**Engineer:** The target is a bacterial cupin type-2 domain-containing protein: MIAASIFDLPELIPDREILEILAQSQAIRLERIISTGQTTPRGQWYDQSEFEWVILLQGFAEISYEDGSQVNLQAGDYLLILPHQKHRVEFTSNNPPCIWLAIHYR

The starting nanobody is: EVQLVESGGGLVQPGGSLTLSCAASGSIGPMDDVAWYRQAPGKKRELVAGILSDDKIEYMDSVKGRFTISRDNAKNSVYLQMNSLRAEDTAVYYCAAIFVGRRVRLYWGQGTLVTVSS

Predicted starting complex, target first:
């Protein structure tokens, strides 16, 4: 059994936000997300059918919702994003990079 | 739903050869960047070889000249030809692939064991 650290980044990281599938089943999808300054493209919103429980493990970020509310996140902060709750990433830190753990479920 | 399935691992004598295969399944587009990693007992997973979407190929120093990575886009598959195998090549080998859609996703296979032993 080999343990791994969620803080060990892949050696080859594209200059884009990467969603790494850590585990999945019919019931859940577990992702590590690595952000290095990426934000949701202008005029776009994420709108998904699954619940998303997400925690920021490293870095700083800002999430906004369609209703105009905003949340600033630091390491240890988490959110529950409800199905079809439109949201966008307004800011992610690059130094240090953001490391997120997200759980998608129904 | 996307799965990467490795095959071709096994027991081989030093100096022998193996071909590893990795196939993607699911209703998704072509693989973008592809790579083989390996993890020996008690060691961190390390990059062995990769093919970028612009067809640039990278190898770790210890496998240059012995291993060859290739891909078949029609079959959404990637291969690793391993020649002149050494005991230190013993590891679980993992296929990794990036798929670019609305989001950039990285998937891993479950691994295939390669044992080089006399």
């Amino acid at each position: 059994m080999i343990a791994a650290s969620i803080f060990d980044l892949p050696e080859l990281i594209p200059d884009r936000e990467i969603l790494e599938i850590l585990a999945q089943s019919q019931a859940i999808r577990l992702e590590r997300i690595i952000s290095t300054g990426q934000t949701t493209p202008r005029g776009q919103w994420y709108d998904q059918s699954e619940f998303e429980w997400v925690i920021l493990l490293q870095g700083f970020a800002e999430i906004s919702y369609e209703d105009g509310s905003q949340v600033n996140l630091q390491a240890g902060d988490y959110l529950l994003i409800l199905p079809h709750q439109k949201h966008r990433v307004e800011f992610t830190s690059n130094n240090p990079p953001c490391i997120w753990l997200a759980i998608h479920y129904r | 739903e996307v799965q990467l399935v490795e095959s071709g691992g096994g027991l081989v004598q030093p100096g022998g050869s193996l071909t590893l295969s990795c196939a993607a399944s699911g209703s998704i587009g072509p693989m973008d960047d592809v790579a083989w990693y390996r993890q020996a007992p008690g060691k961190k997973r390390e990059l062995v070889a990769g093919i970028l979407s612009d067809d640039k190929i990278e190898y770790m120093d210890s496998v240059k000249g012995r291993f060859t990575i290739s891909r078949d886009n029609a079959k959404n598959s990637v291969y690793l030809q391993m020649n002149s195998l050494r005991a230190e090549d013993t590891a679980v080998y993992y296929c990794a692939a990036i798929f670019v859609g609305r989001r950039v996703r990285l998937y891993w296979g479950q691994g295939t064991l390669v044992t080089v032993s006399s």

How does it sit?

**Analyst:** Every structure and effect on binding here is a model's prediction, presumably reasonable but not measured. Numbering runs sequentially along each chain, without an antibody scheme.

The nanobody's CDR3 loop lies along a target strand, with Val104 and Leu106 forming backbone hydrogen bonds to target Leu19, and Leu106 also to target Ile21. Binder Arg103 and Arg105 form salt bridges with target Glu17 and Glu31, respectively. The framework contacts target Ile2, Asp8, Leu12 and Glu20.

**Engineer:** With that as the template, our best design so far, what does changing binder tyrosine 107 to valine do?

**Analyst:** The modelled interface deteriorates sharply. This CDR3 tyrosine rests against target Ile21, and with valine no reliable pose emerges. The shorter side chain may fail to cover that hydrophobic spot.

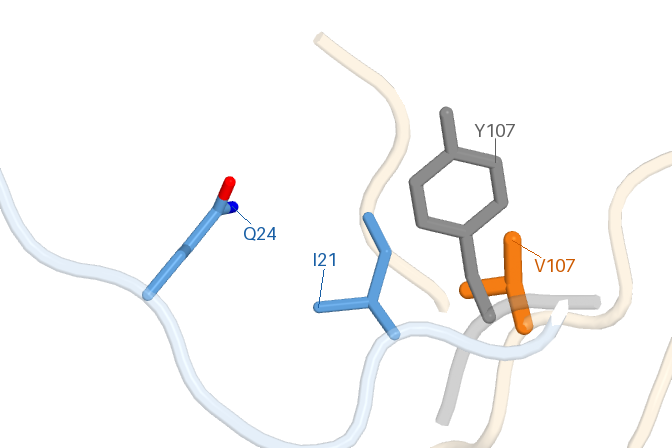
Tyrosine 107 to valine near target Ile21 and Gln24, with the old side chain gray, the new one orange and target residues blue. The close-ups each come from a single predicted structure, whose polar contacts are dashed; only those that persist from model to model count as bonds in the text.

**Engineer:** And its neighbour, leucine 106 to tyrosine?

**Analyst:** Computed binding goes down steeply. Leucine pairs with the target strand and touches target Glu20, whereas the variant cannot be placed with confidence. A bulky ring may fit poorly there.

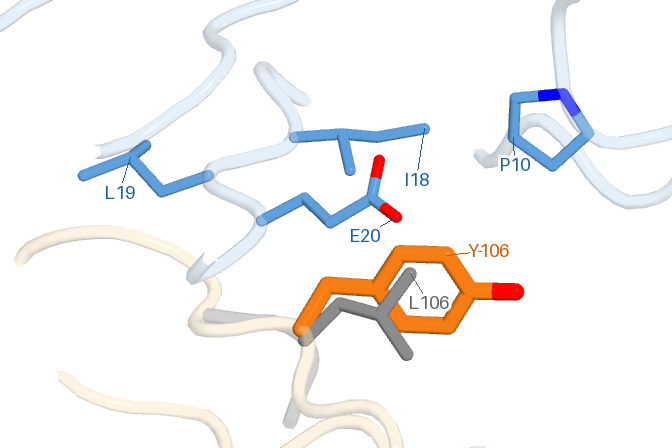
Leucine 106 to tyrosine, with target Pro10, Ile18, Leu19 and Glu20.

**Engineer:** What about arginine 105 to lysine, also in CDR3?

**Analyst:** It underperforms in silico. Lysine still touches target Leu19 and keeps a positive charge near target Arg29, but loses the salt bridge to target Glu31. It seems to retain the repulsion without the compensation.

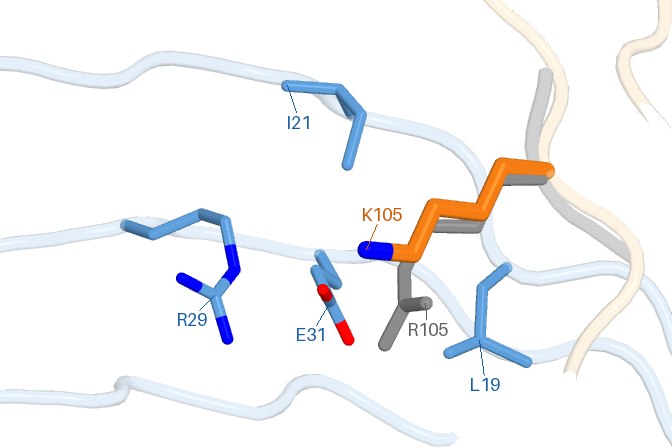
Arginine 105 to lysine, with target Leu19, Arg29 and Glu31.

**Engineer:** Suppose CDR3 takes valine 100 to tyrosine, arginine 103 to isoleucine, arginine 105 to valine and leucine 106 to tyrosine together.

**Analyst:** That trial is far inferior by the score, with no dependable pose. It removes the arginines that pair with target Glu17 and Glu31, and includes Tyr106, which already fares badly alone. The blame cannot be divided further.

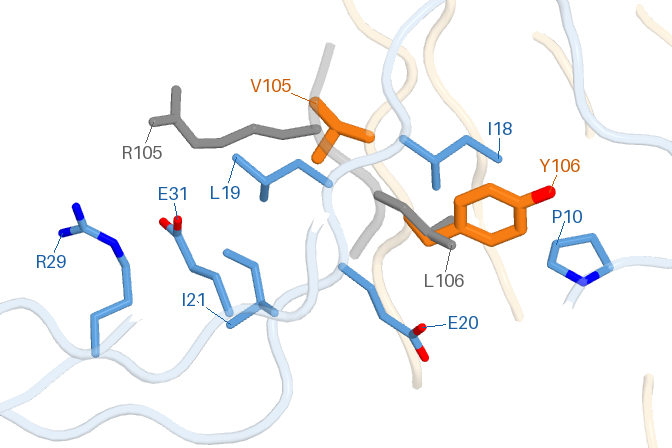
Leucine 106 to tyrosine and arginine 105 to valine, with target Leu19, Glu20 and Glu31.

**Engineer:** How does arginine 105 to phenylalanine fare?

**Analyst:** The modelled interface improves, and this becomes the template. The ring lies against target Leu19 and Ile21 and brings no charge near target Arg29. That apparently outweighs losing the salt bridges to target Glu31 and Asp8, a contact with target Ile2 and the backbone bond to target Ile21.

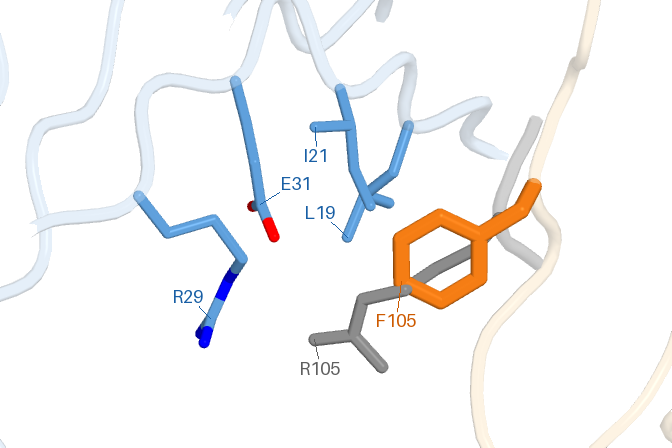
Arginine 105 to phenylalanine, with target Leu19, Ile21, Arg29 and Glu31.

**Engineer:** From there, leucine 106 to valine?

**Analyst:** It underperforms badly in silico. Leucine touches target Ile18 in this template; valine instead meets target Glu20 and restores the backbone bond to Ile21. The pose shifts, and despite other new contacts, framework hydrogen bonds to target Glu11 and Leu12 disappear. Since tyrosine also fares poorly, leucine's particular shape may matter.

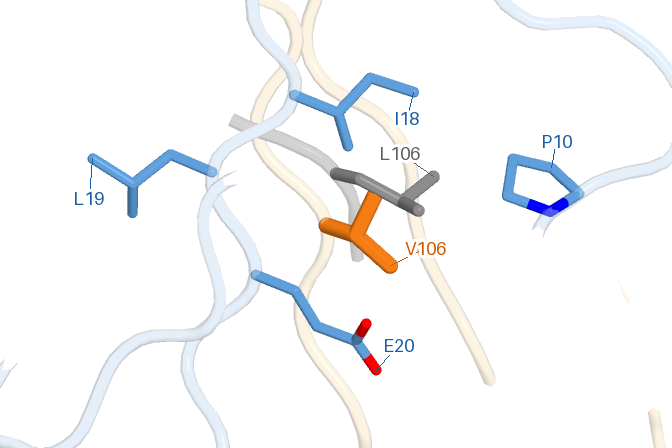
Leucine 106 to valine, with target Ile18, Leu19 and Glu20.

**Engineer:** What happens with valine 100 to glutamate?

**Analyst:** Computed binding goes down. Valine only grazes target Arg16, and glutamate forms a salt bridge with it, but binder Arg103 loses its bridge to target Glu17. The exchange seems not to pay.

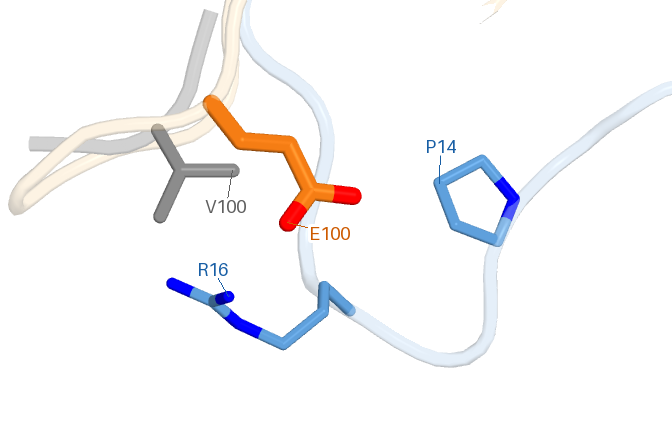
Valine 100 to glutamate, with target Pro14 and Arg16.

**Engineer:** And aspartate 32 to leucine in CDR1, with valine 100 to glutamate, arginine 102 to aspartate and phenylalanine 105 to tyrosine in CDR3?

**Analyst:** The combination is superior by the score, so all four enter the template. Glu100 bridges to target Arg16, this time without costing the bridge to target Glu17. Tyr105 keeps target Leu19 but leaves Ile21. Binder positions 32 and 102 make no consistent contact before or after, and no single substitution can take the credit.

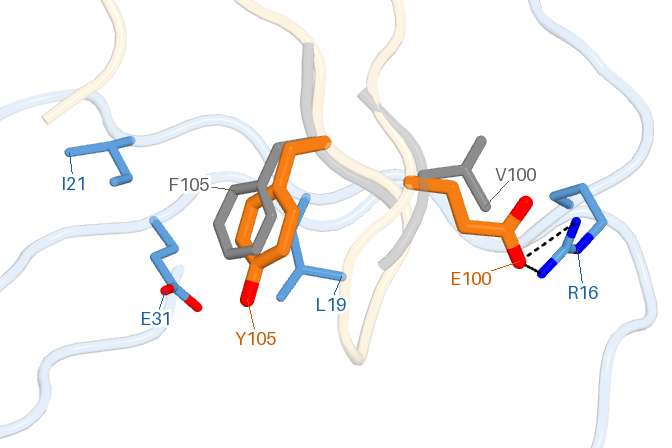
Phenylalanine 105 to tyrosine and valine 100 to glutamate, with target Arg16, Leu19, Ile21 and Glu31.

**Engineer:** What does tyrosine 105 to aspartate do?

**Analyst:** Computed binding goes far down, and the pose becomes uncertain. The ring covering target Leu19 gives way to a short, charged group, probably ill suited to a hydrophobic patch beside target Glu31.

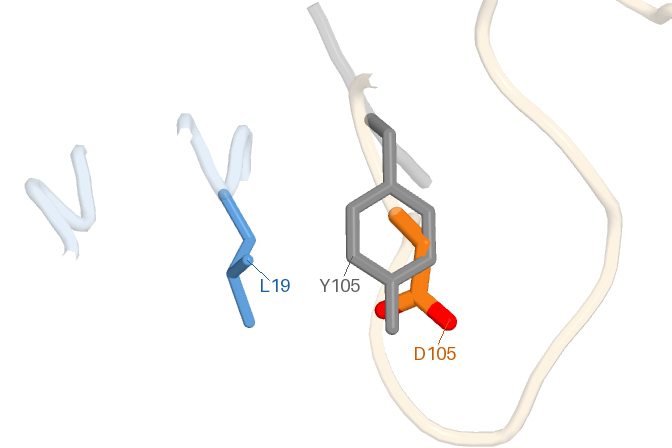
Tyrosine 105 to aspartate, with target Leu19.

**Engineer:** Consider isoleucine 98 to leucine, arginine 103 to tyrosine, valine 104 to alanine and tyrosine 105 to leucine, all in CDR3.

**Analyst:** The modelled interface deteriorates greatly. All four still touch the target, and Ala104 adds a backbone bond to target Glu17. However, the salt bridge to that glutamate goes, as do framework contacts with target Asp8, Pro10 and Leu12. Those losses may dominate, though no substitution is isolated.

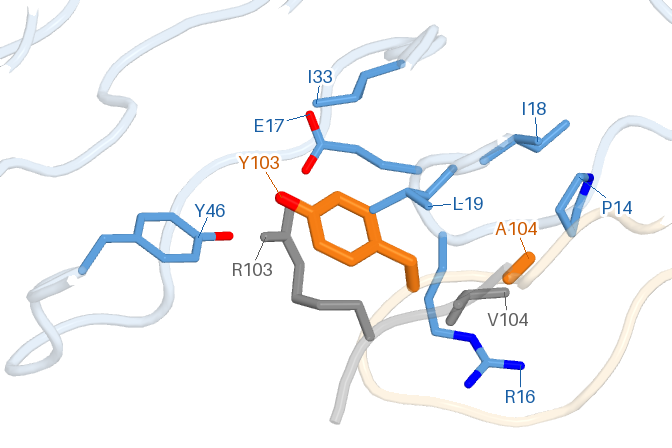
Valine 104 to alanine and arginine 103 to tyrosine, with target Glu17, Ile18, Leu19 and Ile33.

**Engineer:** In CDR1, what about aspartate 33 to tyrosine?

**Analyst:** It outperforms the template in silico and is carried forward. Aspartate hardly reaches target Pro14, while tyrosine lies against target Pro10, Leu12 and Pro14, a nonpolar loop surface that plausibly suits a ring. The pose shifts: binder Tyr37 loses its contacts with that loop, binder Leu32 reaches target Pro14, and the framework gains contacts with target Met1 and Ala3.

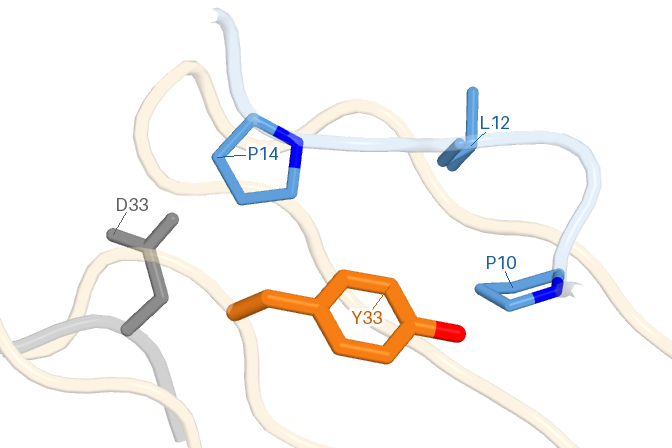
Aspartate 33 to tyrosine, with target Pro10, Leu12 and Pro14.

**Engineer:** Beside it, leucine 32 to isoleucine?

**Analyst:** Computed binding is about level, so the template keeps leucine. Either side chain touches target Pro14, suggesting that both shapes are tolerated, although binder Tyr33 loses contact with target Leu12.

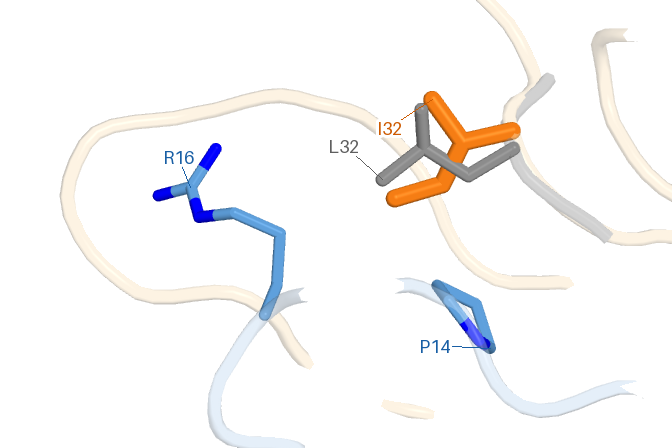
Leucine 32 to isoleucine, with target Pro14 and Arg16.

**Engineer:** How about glutamate 58 to lysine in CDR2?

**Analyst:** By the score it is inferior. Glutamate sits near the like charge of target Glu11, yet hydrogen bonds to the backbone of target Glu11 and Leu12. Lysine merely touches Glu11, and framework contacts with target Met1 and Ala3 go too. Those bonds seem worth more than relieving the repulsion.

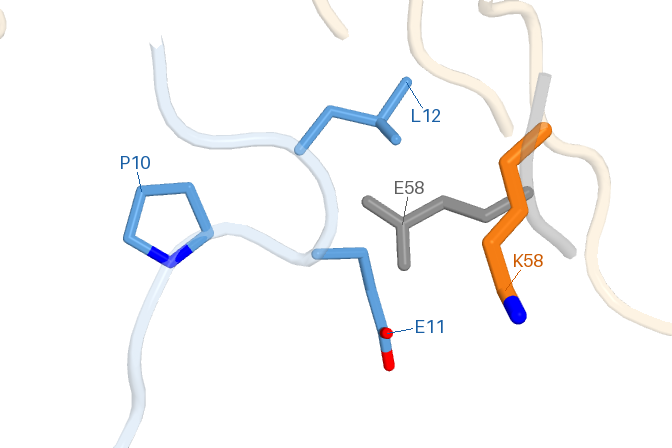
Glutamate 58 to lysine, with target Pro10, Glu11 and Leu12.

**Engineer:** Back in CDR3, valine 104 to lysine?

**Analyst:** The modelled interface deteriorates severely. Lysine keeps the backbone bond to target Leu19 and the contact with target Arg16, but puts a positive charge beside that arginine. Repulsion may explain why binder Gly101 loses its hydrogen bond to it. Binder Leu32 also leaves target Pro14.

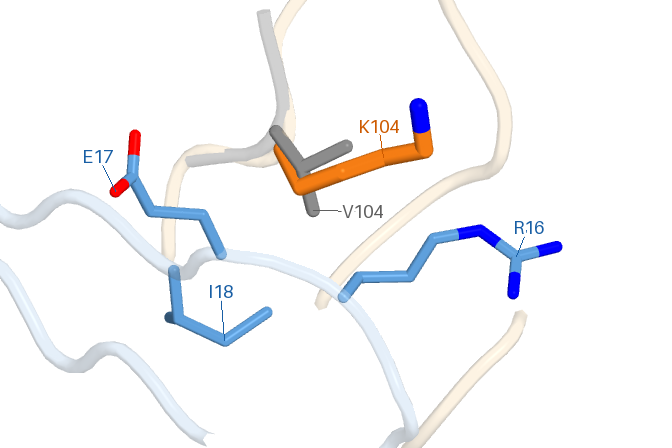
Valine 104 to lysine, with target Arg16, Glu17 and Ile18.

**Engineer:** And glycine 101 to tryptophan in the same loop?

**Analyst:** That underperforms in silico. The backbone bond to target Arg16 persists, so the contacts do not explain the result. Perhaps the loop benefits from glycine's flexibility.

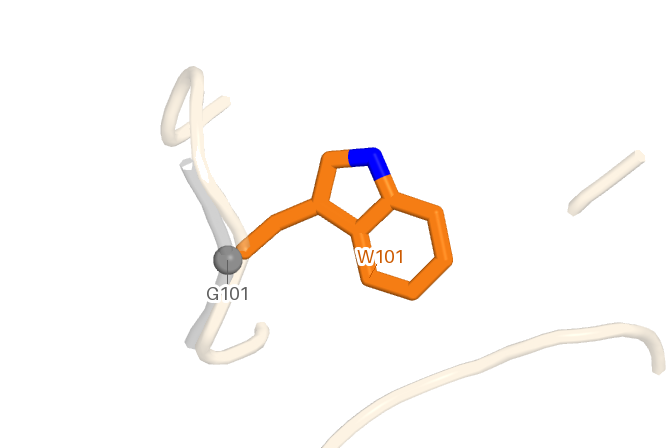
Glycine 101 to tryptophan, with no target residue close enough to be drawn.

**Engineer:** What comes of leucine 52 to tryptophan in CDR2?

**Analyst:** Computed binding goes down sharply. Both residues touch target Leu12 and Pro14, but with tryptophan, binder Tyr33 loses target Pro10 and Pro14, and binder Gln39 loses its bond to target Met1. The larger ring probably crowds Tyr33 aside.

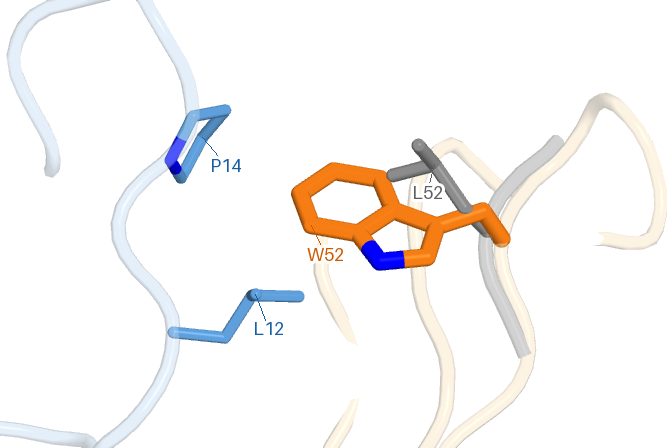
Leucine 52 to tryptophan near target Leu12 and Pro14, with the old binder laid onto the new pose.

**Engineer:** Which design is best overall?

**Analyst:** The template that gains Tyr33, which also differs from the start by Leu32, Glu100, Asp102 and Tyr105. It is far superior to the start by the score, and its interface is predicted with confidence.

Its sequence is: EVQLVESGGGLVQPGGSLTLSCAASGSIGPMLYVAWYRQAPGKKRELVAGILSDDKIEYMDSVKGRFTISRDNAKNSVYLQMNSLRAEDTAVYYCAAIFEGDRVYLYWGQGTLVTVSS

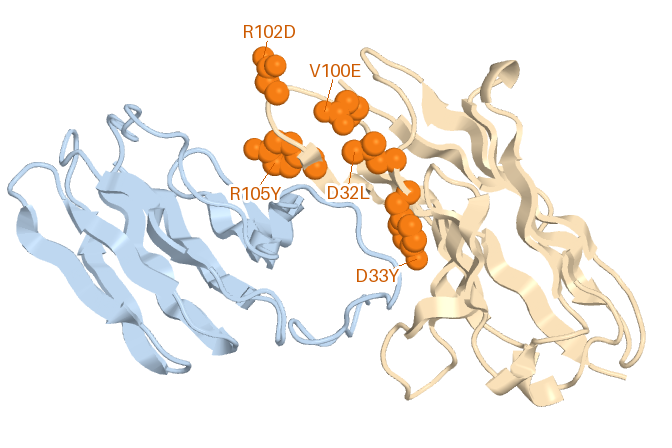
The whole final complex, with the target pale blue, the binder pale orange and side chains that differ from the start as orange spheres.

**Engineer:** What does this target want from a binder?

**Analyst:** The predictions favor a CDR3 whose Val104 and Leu106 pair with the backbone of target Leu19, an aromatic ring at binder position 105 over target Leu19 and Ile21, and tyrosine retained at 107. Around target Arg16 they favor keeping binder Gly101, while Glu100 succeeds only as part of a combination.

On the target loop from Pro10 to Pro14, they favor tyrosine at binder position 33, medium aliphatic side chains at 32 and 52, and a hydrogen-bonding glutamate at 58, with the framework holding the target's N-terminus. They disfavor lysine at binder positions 58, 104 or 105, aspartate at 105, tryptophan at 52 or 101, valine at 106 or 107, and tyrosine at 106.